User: The target is Hda, the DnaA regulatory inactivator from Gammaproteobacteria, or possibly one domain of it.

Its sequence: MQQLPLNIRLDQEVNFASYLIGKNHFLIDFLTHLKLDASELVFLWGEQGCGKSHLLQALGNRFSEVAFLPLQEPGLAPAMVDGMEQFSVVCIDDIQVIVGHKDWEEAIFHLYNRVKDRHGLLIITAELPPAELDIQLADLKSRLTAMTVFKVQPLSDNDKQVLLQQKAAAKGLALGSEVAQFMLSRSSRDLNHLMKALDELDTASLISQRKITVPFVKDVLGL

The starting minibinder, 65 residues long: MTELERKIYANQGRQLMFYLIKQEIKDEGRRKRMREKIDRILQENAQKPENLLQIYEDFLKEIAQ

Backbone model:
Amino acid sequence: MQQLPLNIRLDQEVNFASYLIGKNHFLIDFLTHLKLDASELVFLWGEQGCGKSHLLQALGNRFSEVAFLPLQEPGLAPAMVDGMEQFSVVCIDDIQVIVGHKDWEEAIFHLYNRVKDRHGLLIITAELPPAELDIQLADLKSRLTAMTVFKVQPLSDNDKQVLLQQKAAAKGLALGSEVAQFMLSRSSRDLNHLMKALDELDTASLISQRKITVPFVKDVLGL
Amino acid sequence: MTELERKIYANQGRQLMFYLIKQEIKDEGRRKRMREKIDRILQENAQKPENLLQIYEDFLKEIAQ
């Protein structure tokens, strides 16, 4: 019975940020086991900054035929969903944005049905579970409630520190624990903001040829 | 963990195992028996969230047979 090479490989290749394993262990294992032929309809919800978009991006990176609908982006229209079901995986980020907009709710309802009929993967994210979204179209609310629903539980500060340091290492940055703790305590605990800050530090470090220290972080991020 | 967090965690384990049953077992009769077995084990361990990882590992061994 051969089990161990996968575990060893996971220690060296952290995907889905294995540092989210704690309270999110089963969710991460579920996302890791998703296959194109699974015909799964998945709803991920969690508080702002909990890592939903990070998980959705990591999931999308596993597949080659992904249609991604980032509903927070300006300029989107309901007609843009036409044909998205032709992709093997359809990802809809932040569905709460279109709640109460009749044309959008109808468009998403019909897209849901087209993806289901083609036995595709559909992953939707939100800030609230389906029952708590103020969806006006009852058929859409019923469909979302019937999805496989997971809560993305918030990361502890220690989990966020480890994730931040691993992301820095992946960029080739040596981010010490003191600097990571400083960023969490003085900058932001929101994962999206932390990742943007890391990108700024990466760019600034390359330009200035400086090591990433607490004073450097203060200079770059305006702290 | 809080009581709510334990319930969410247990439900996520259940959803994962049910997904794997659907993916790995073709016979609907066997799927039904496996789902019923998992629900019984989860009910017996409802107050023992520390057992959920072991339950999952035992389940993985069972479906691999």

What does the site look like?

Advisor: It includes a target helix bearing H25, F26, D29, F30 and H33, a loop with K35, A38 and E40, and a strand running from T148 to K151. Binder helix 1 spans these, while helix 3 meets H25 and F26. Every structure and binding effect here comes from computational prediction, not measurement.

User: In the model, does E5Q/Y56L tighten or loosen the complex?

Advisor: It loosens the modelled complex greatly. Originally, binder E5 forms a salt bridge with target K23, and Y56 on helix 3 rests against target F26. The mutant cannot be placed reliably, and the loss of the charge cannot be separated from that of the ring.

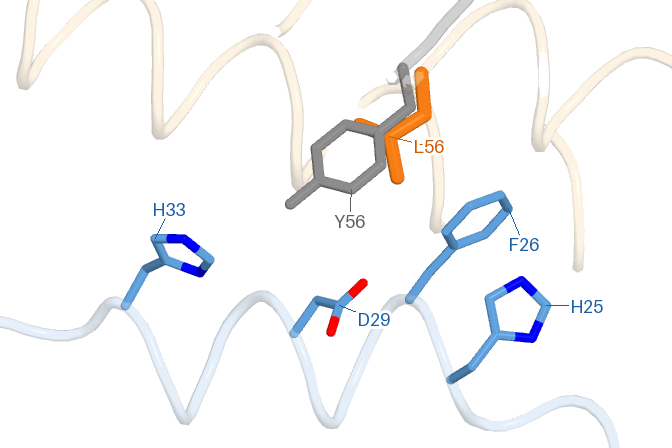
Y56L beside target H25, F26, D29 and H33, with the old side chain gray, the new one orange and target residues blue. The close-ups each come from a single predicted structure, whose polar contacts are dashed; the discussion ignores those that don't recur across predictions.

User: Characterise the effect of Q12W/Y19R on binding.

Advisor: Strongly unfavourable, as predicted. Binder Q12 touches target F150 and hydrogen-bonds to the K151 backbone. Binder Y19 nestles among target F30, H33, L34, A38 and E40, bonding to the backbone of H33 and K35. No dependable arrangement emerges for the mutant; either the bulky tryptophan or the charged arginine could be responsible.

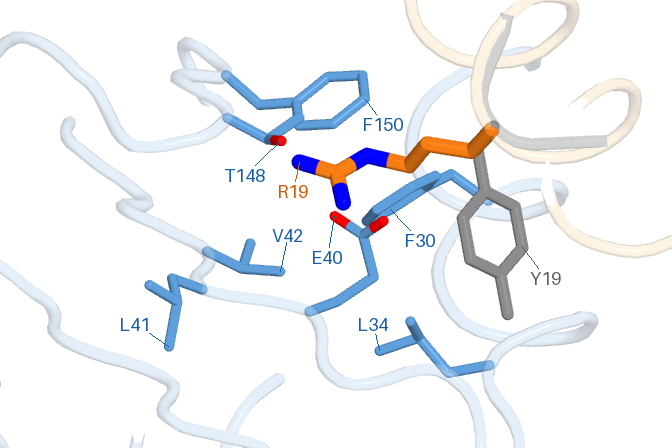
Y19R overlaid on the earlier design's pose, near target F30, L34, E40 and F150.

User: Say we put Q15L into the binder. Gain, loss, or no real change?

Advisor: A large predicted loss. Binder Q15 on helix 1 lies against target F150 and hydrogen-bonds to the V149 backbone. With leucine, the docking becomes uncertain. Its side chain cannot make that bond, which suggests that the strand needs a polar partner.

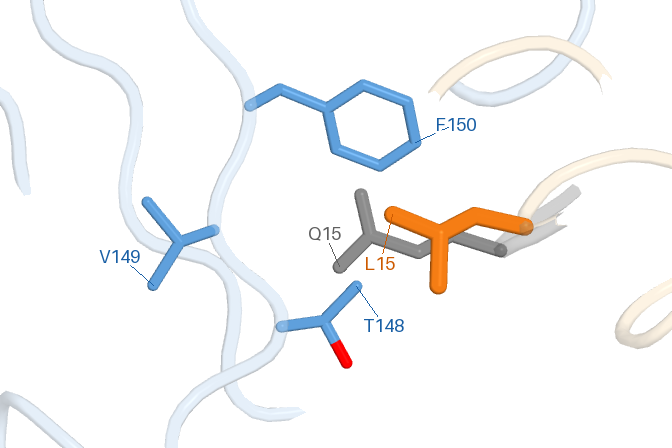
Q15L beside target T148, V149 and F150.

User: Gain, loss or no change from Y9F/K22L?

Advisor: A steep loss in the model. Binder Y9 contacts target F26, and K22, further along helix 1, pairs with target E40. The changes remove a hydroxyl and a positive charge. Losing the salt bridge is a plausible cause, but the mutant gives no trustworthy structure and neither change is isolated.

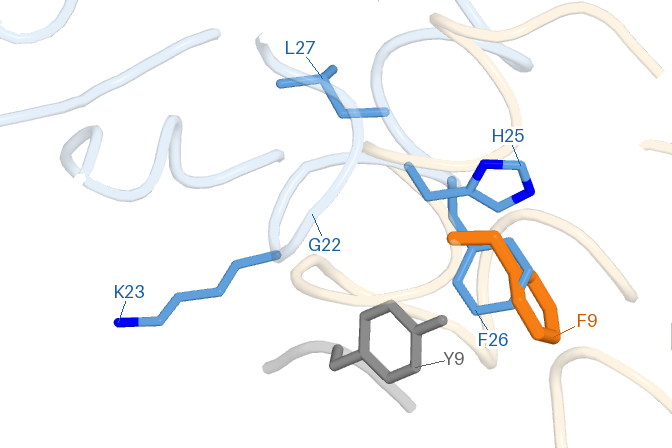
Y9F overlaid on the earlier design's pose, near target K23, H25 and F26.

User: Would the binder bind better or worse after I8L/Y56T?

Advisor: Worse, by prediction. Binder I8 sits against target K151 and Q153, and Y56 against target F26. Leucine branches differently, and threonine has much less reach than tyrosine. Either might weaken the packing, though the mutant's placement is too uncertain to tell.

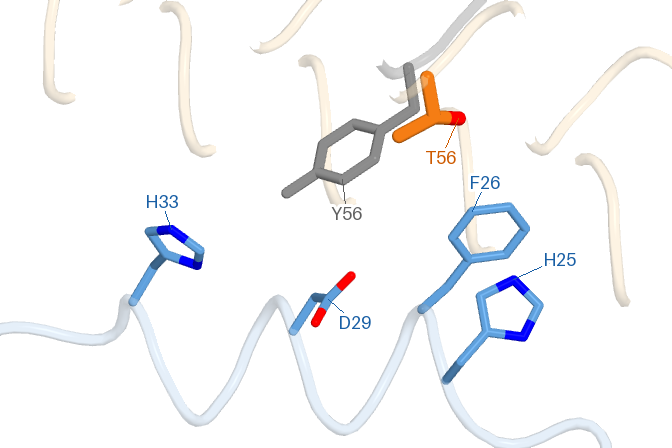
Y56T beside target H25, F26, D29 and H33.

User: Following Q15K, how does the binder compare with the incumbent, the best design so far?

Advisor: It is predicted to bind better, so Q15K replaces the starting design as the incumbent. Lysine keeps both the hydrogen bond to the target V149 backbone and the contact with F150. Unlike leucine, it offers a hydrogen-bond donor, which may be why it fits. The unchanged contacts do not explain its advantage over glutamine.

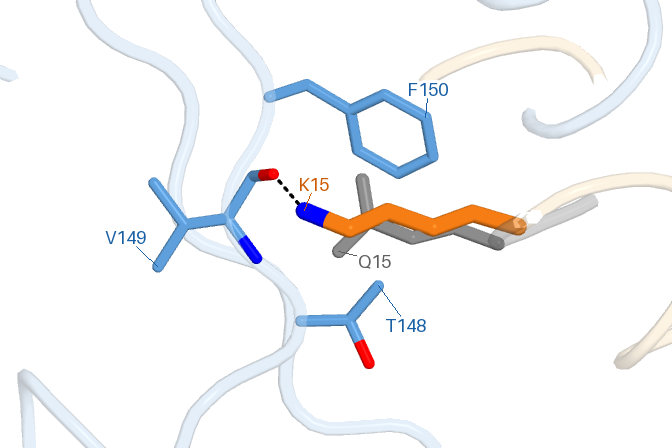
Q15K beside target T148, V149 and F150.

User: Does adding Q23M/L52W tighten or loosen the modelled complex?

Advisor: It tightens the predicted complex, and both changes join Q15K in the incumbent. Binder Q23 only grazes target K35, D37 and A38, whereas methionine settles against K35 and A38. On helix 3, W52 meets target F26 as leucine does, but offers a broad aromatic face. Binder Q12 also gains contact with target L27 and hydrogen bonds to N24 and the L27 backbone. Fuller packing may help, though neither change can take the credit alone.

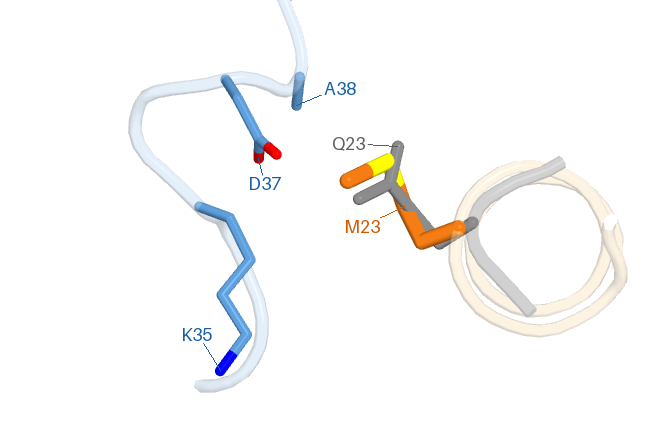
Q23M beside target K35, D37 and A38.

User: How would you characterise E5V/L16F?

Advisor: Very unfavourable for computed binding. Valine cannot keep the salt bridge from binder E5 to target K23, and phenylalanine may crowd the space that L16 fills among target F26, D29 and F30. Without a credible structure for the mutant, both remain guesses.

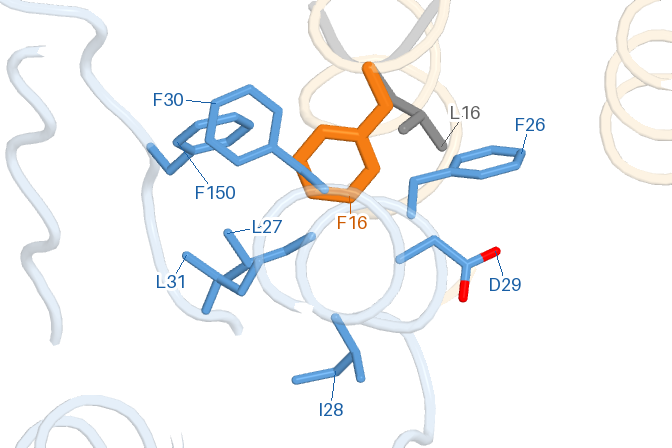
L16F overlaid on the earlier design's pose, near target F26, D29, F30 and F150.

User: Suppose we introduce Y19V/W52Y. Gain, loss, or no real change?

Advisor: A large loss is expected, and the model finds no convincing placement. Valine lacks the ring and hydroxyl of binder Y19, which lies against target F30 and L34 and bonds to the H33 and K35 backbone. Tyrosine at 52 also offers target F26 a smaller ring, so both changes may contribute.

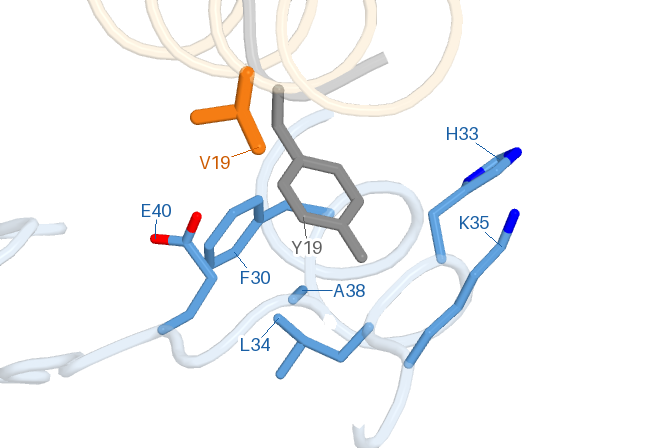
Y19V among target F30, H33, L34, K35, A38 and E40.

User: Gain, loss or no change from Q12G?

Advisor: A severe predicted loss. In the incumbent, Q12 hydrogen-bonds to target N24 and the backbone of L27 and K151, while leaning on L27 and F150. Glycine merely brushes F26 and F150. The glutamine appears to be an anchor, and glycine's flexibility may also weaken helix 1.

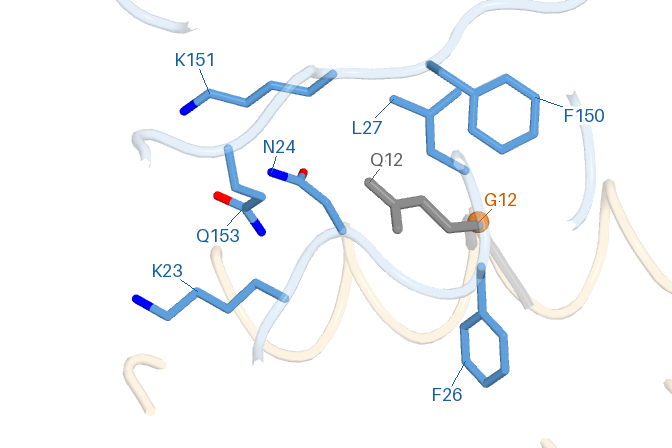
Q12G near target N24, F26, L27, F150 and K151.

User: Would binding be better or worse after Y56M?

Advisor: Worse, according to the model. The incumbent's Y56 contacts target F26 and hydrogen-bonds to D29. Methionine keeps the F26 contact but loses the bond, suggesting that nonpolar packing does only part of tyrosine's job.

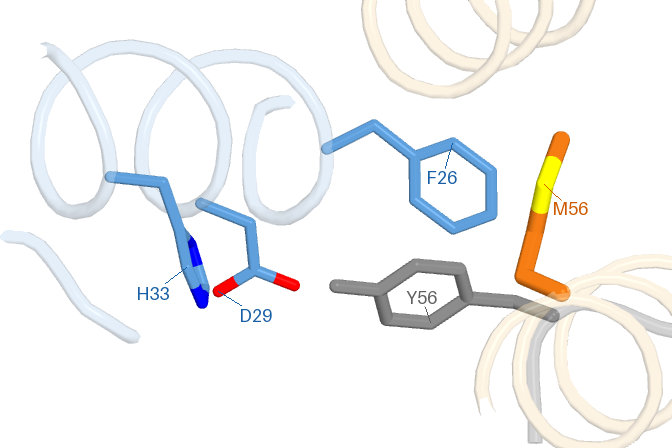
Y56M beside target F26, D29 and H33.

User: Following G13L, how does the binder compare with the incumbent?

Advisor: Predicted binding is comparable, and the change is not kept. Binder G13 on helix 1 scarcely reaches target F26, while leucine rests against it. The contacts do not reveal why this extra packing brings no clear benefit.

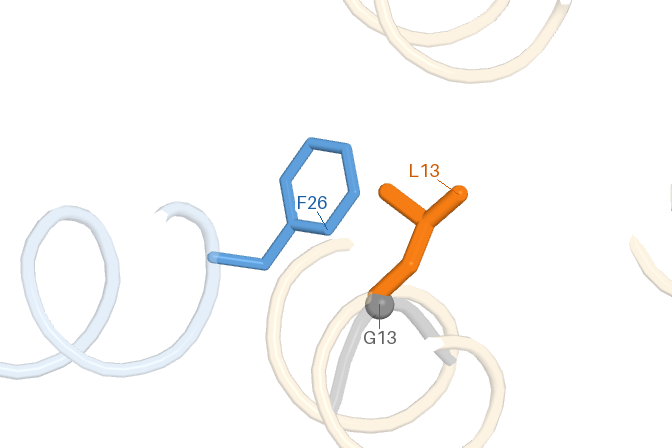
G13L beside target F26.

User: Does L16V tighten or loosen the complex?

Advisor: It loosens the computed complex. Binder L16 touches target F26, D29 and F30; valine touches F26, F30 and F150. Elsewhere, binder Y56 gains packing against target D29, and Q12 loses its links to target N24 and L27. The shorter, beta-branched side chain may alter how helix 1 sits.

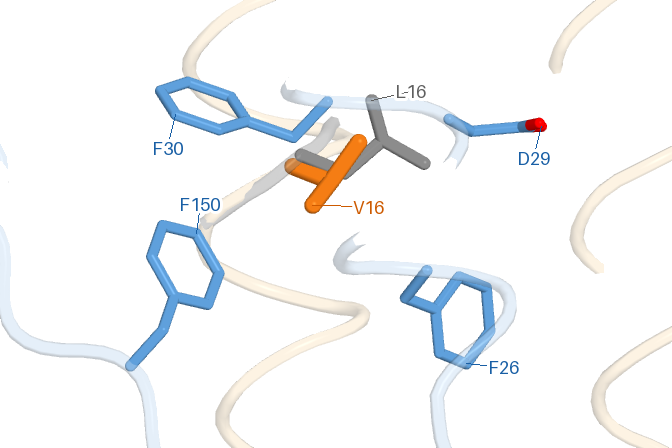
L16V among target F26, D29, F30 and F150.

User: Characterise the effect of Y19K/Y56N.

Advisor: Highly unfavourable in the prediction, with no well-defined complex. Lysine puts a charge where binder Y19 meets the nonpolar F30 and L34 of the target. Asparagine is probably too short to cover target F26 and bond to D29 as Y56 does. Their shares of the loss are unknown.

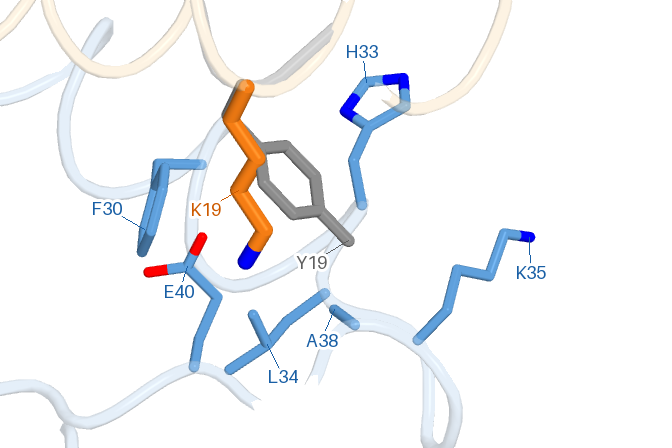
Y19K overlaid on the earlier design's pose, near target F30, H33, L34 and E40.

User: Say we build in Q12V/G13Q. Gain, loss, or no real change?

Advisor: A large computed loss, leaving the binder's position in doubt. Valine cannot reproduce the hydrogen bonds from binder Q12 to target N24, L27 and K151, a reading consistent with Q12G. Glutamine at 13 also adds a polar group near target F26, with an effect that cannot be separated.

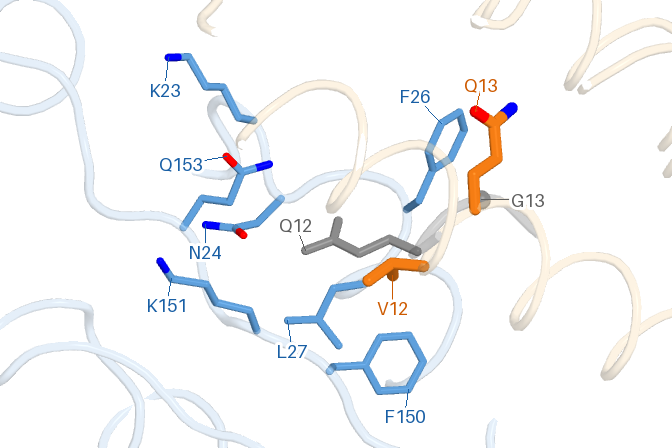
Q12V/G13Q overlaid on the earlier design's pose, near target N24, F26, L27, F150 and K151.

User: Gain, loss or no change from L16K?

Advisor: A heavy loss in predicted binding, with no reliable docking. Binder L16 lies against target F26, D29 and F30. Although D29 could attract lysine, burying a charge beside those rings probably costs more. Together with L16V, this suggests that both shape and nonpolar character matter.

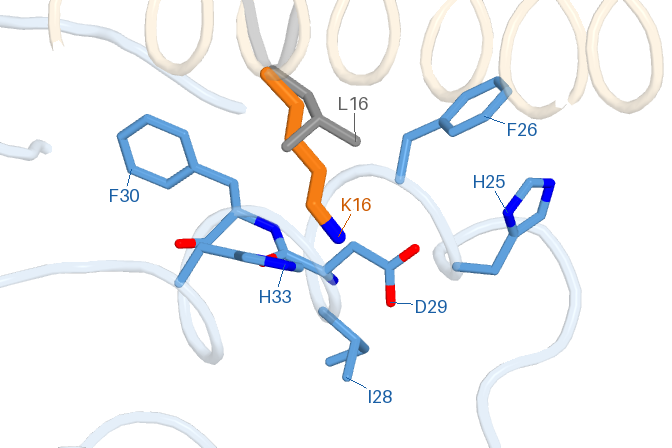
L16K overlaid on the earlier design's pose, near target F26, D29, F30 and H33.

User: Would the binder do better or worse after K22E?

Advisor: Far worse, the model predicts. The incumbent's K22 forms a salt bridge with target E40 and a hydrogen bond to the A38 backbone. Glutamate keeps no consistent contact with the target, probably because it repels E40 and cannot donate that bond.

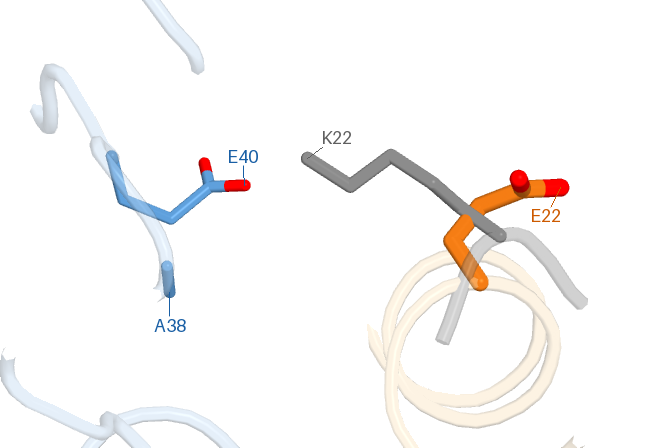
K22E beside target A38 and E40.

User: Following Y9E/G13A, how does the binder compare with the incumbent?

Advisor: It is expected to bind better, and both changes are kept. Binder Y9 hydrogen-bonds to target H25 and touches H25 and F26; glutamate retains only the F26 contact. Alanine at 13 rests on F26, which glycine hardly reaches, and may steady helix 1. Yet leucine also reaches F26 without benefit, and neither change appears alone, so the cause stays open. Binder Q12 loses its links to target N24 and L27, suggesting that those are dispensable.

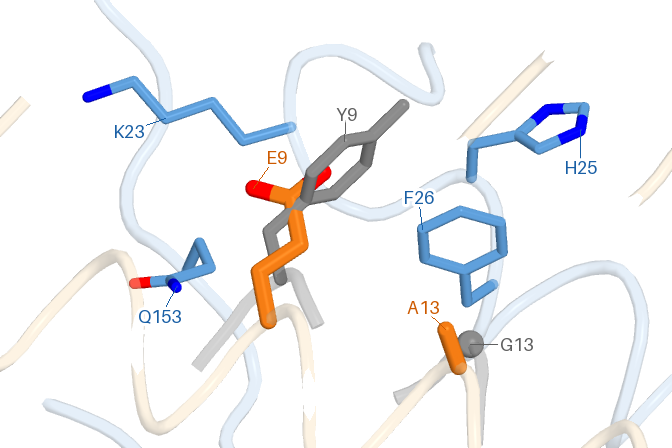
Y9E/G13A near target K23, H25, F26 and Q153.

User: Which design is best overall?

Advisor: The one carrying Y9E/G13A/Q15K/Q23M/L52W. It is predicted to bind far better than the start, and its interface is modelled with confidence.

Its sequence: MTELERKIEANQARKLMFYLIKMEIKDEGRRKRMREKIDRILQENAQKPENWLQIYEDFLKEIAQ

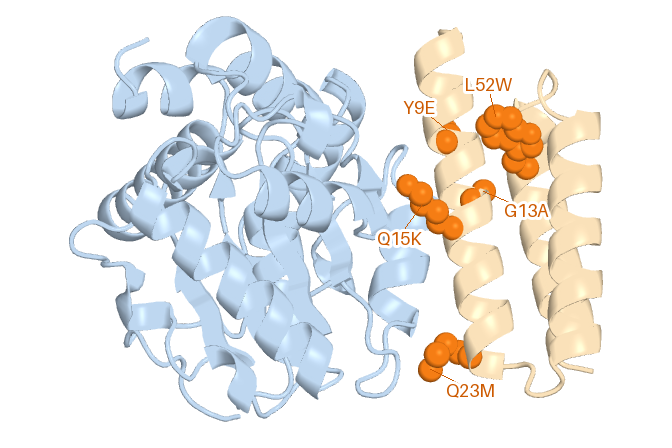
The whole final complex, with the target pale blue, the binder pale orange and side chains that differ from the start as orange spheres.

User: What does this target want from a binder?

Advisor: The predictions favour a helix that combines nonpolar packing with hydrogen bonds to the target backbone. At its centre, they prefer leucine at binder position 16, against target F26 and F30, and tyrosine at 19, reaching from F30 to the H33 and K35 backbone. Along the target strand, they favour glutamine at 12 for K151 and a donor at 15 for V149, with lysine ahead of glutamine. Lysine at 22 complements target E40, and on helix 3, tyrosine at 56 serves both target F26 and D29.

Binder M23 with W52, and E9 with A13, are supported only as pairs. M23 covers the target loop, while the others gather around target F26.

The predictions argue against stripping the side chain from binder position 12, putting leucine at 15, shortening or charging 16, reversing the charge at 22, or replacing the tyrosine at 56. Replacing Y19 also looks costly, although every such mutant carries a second change.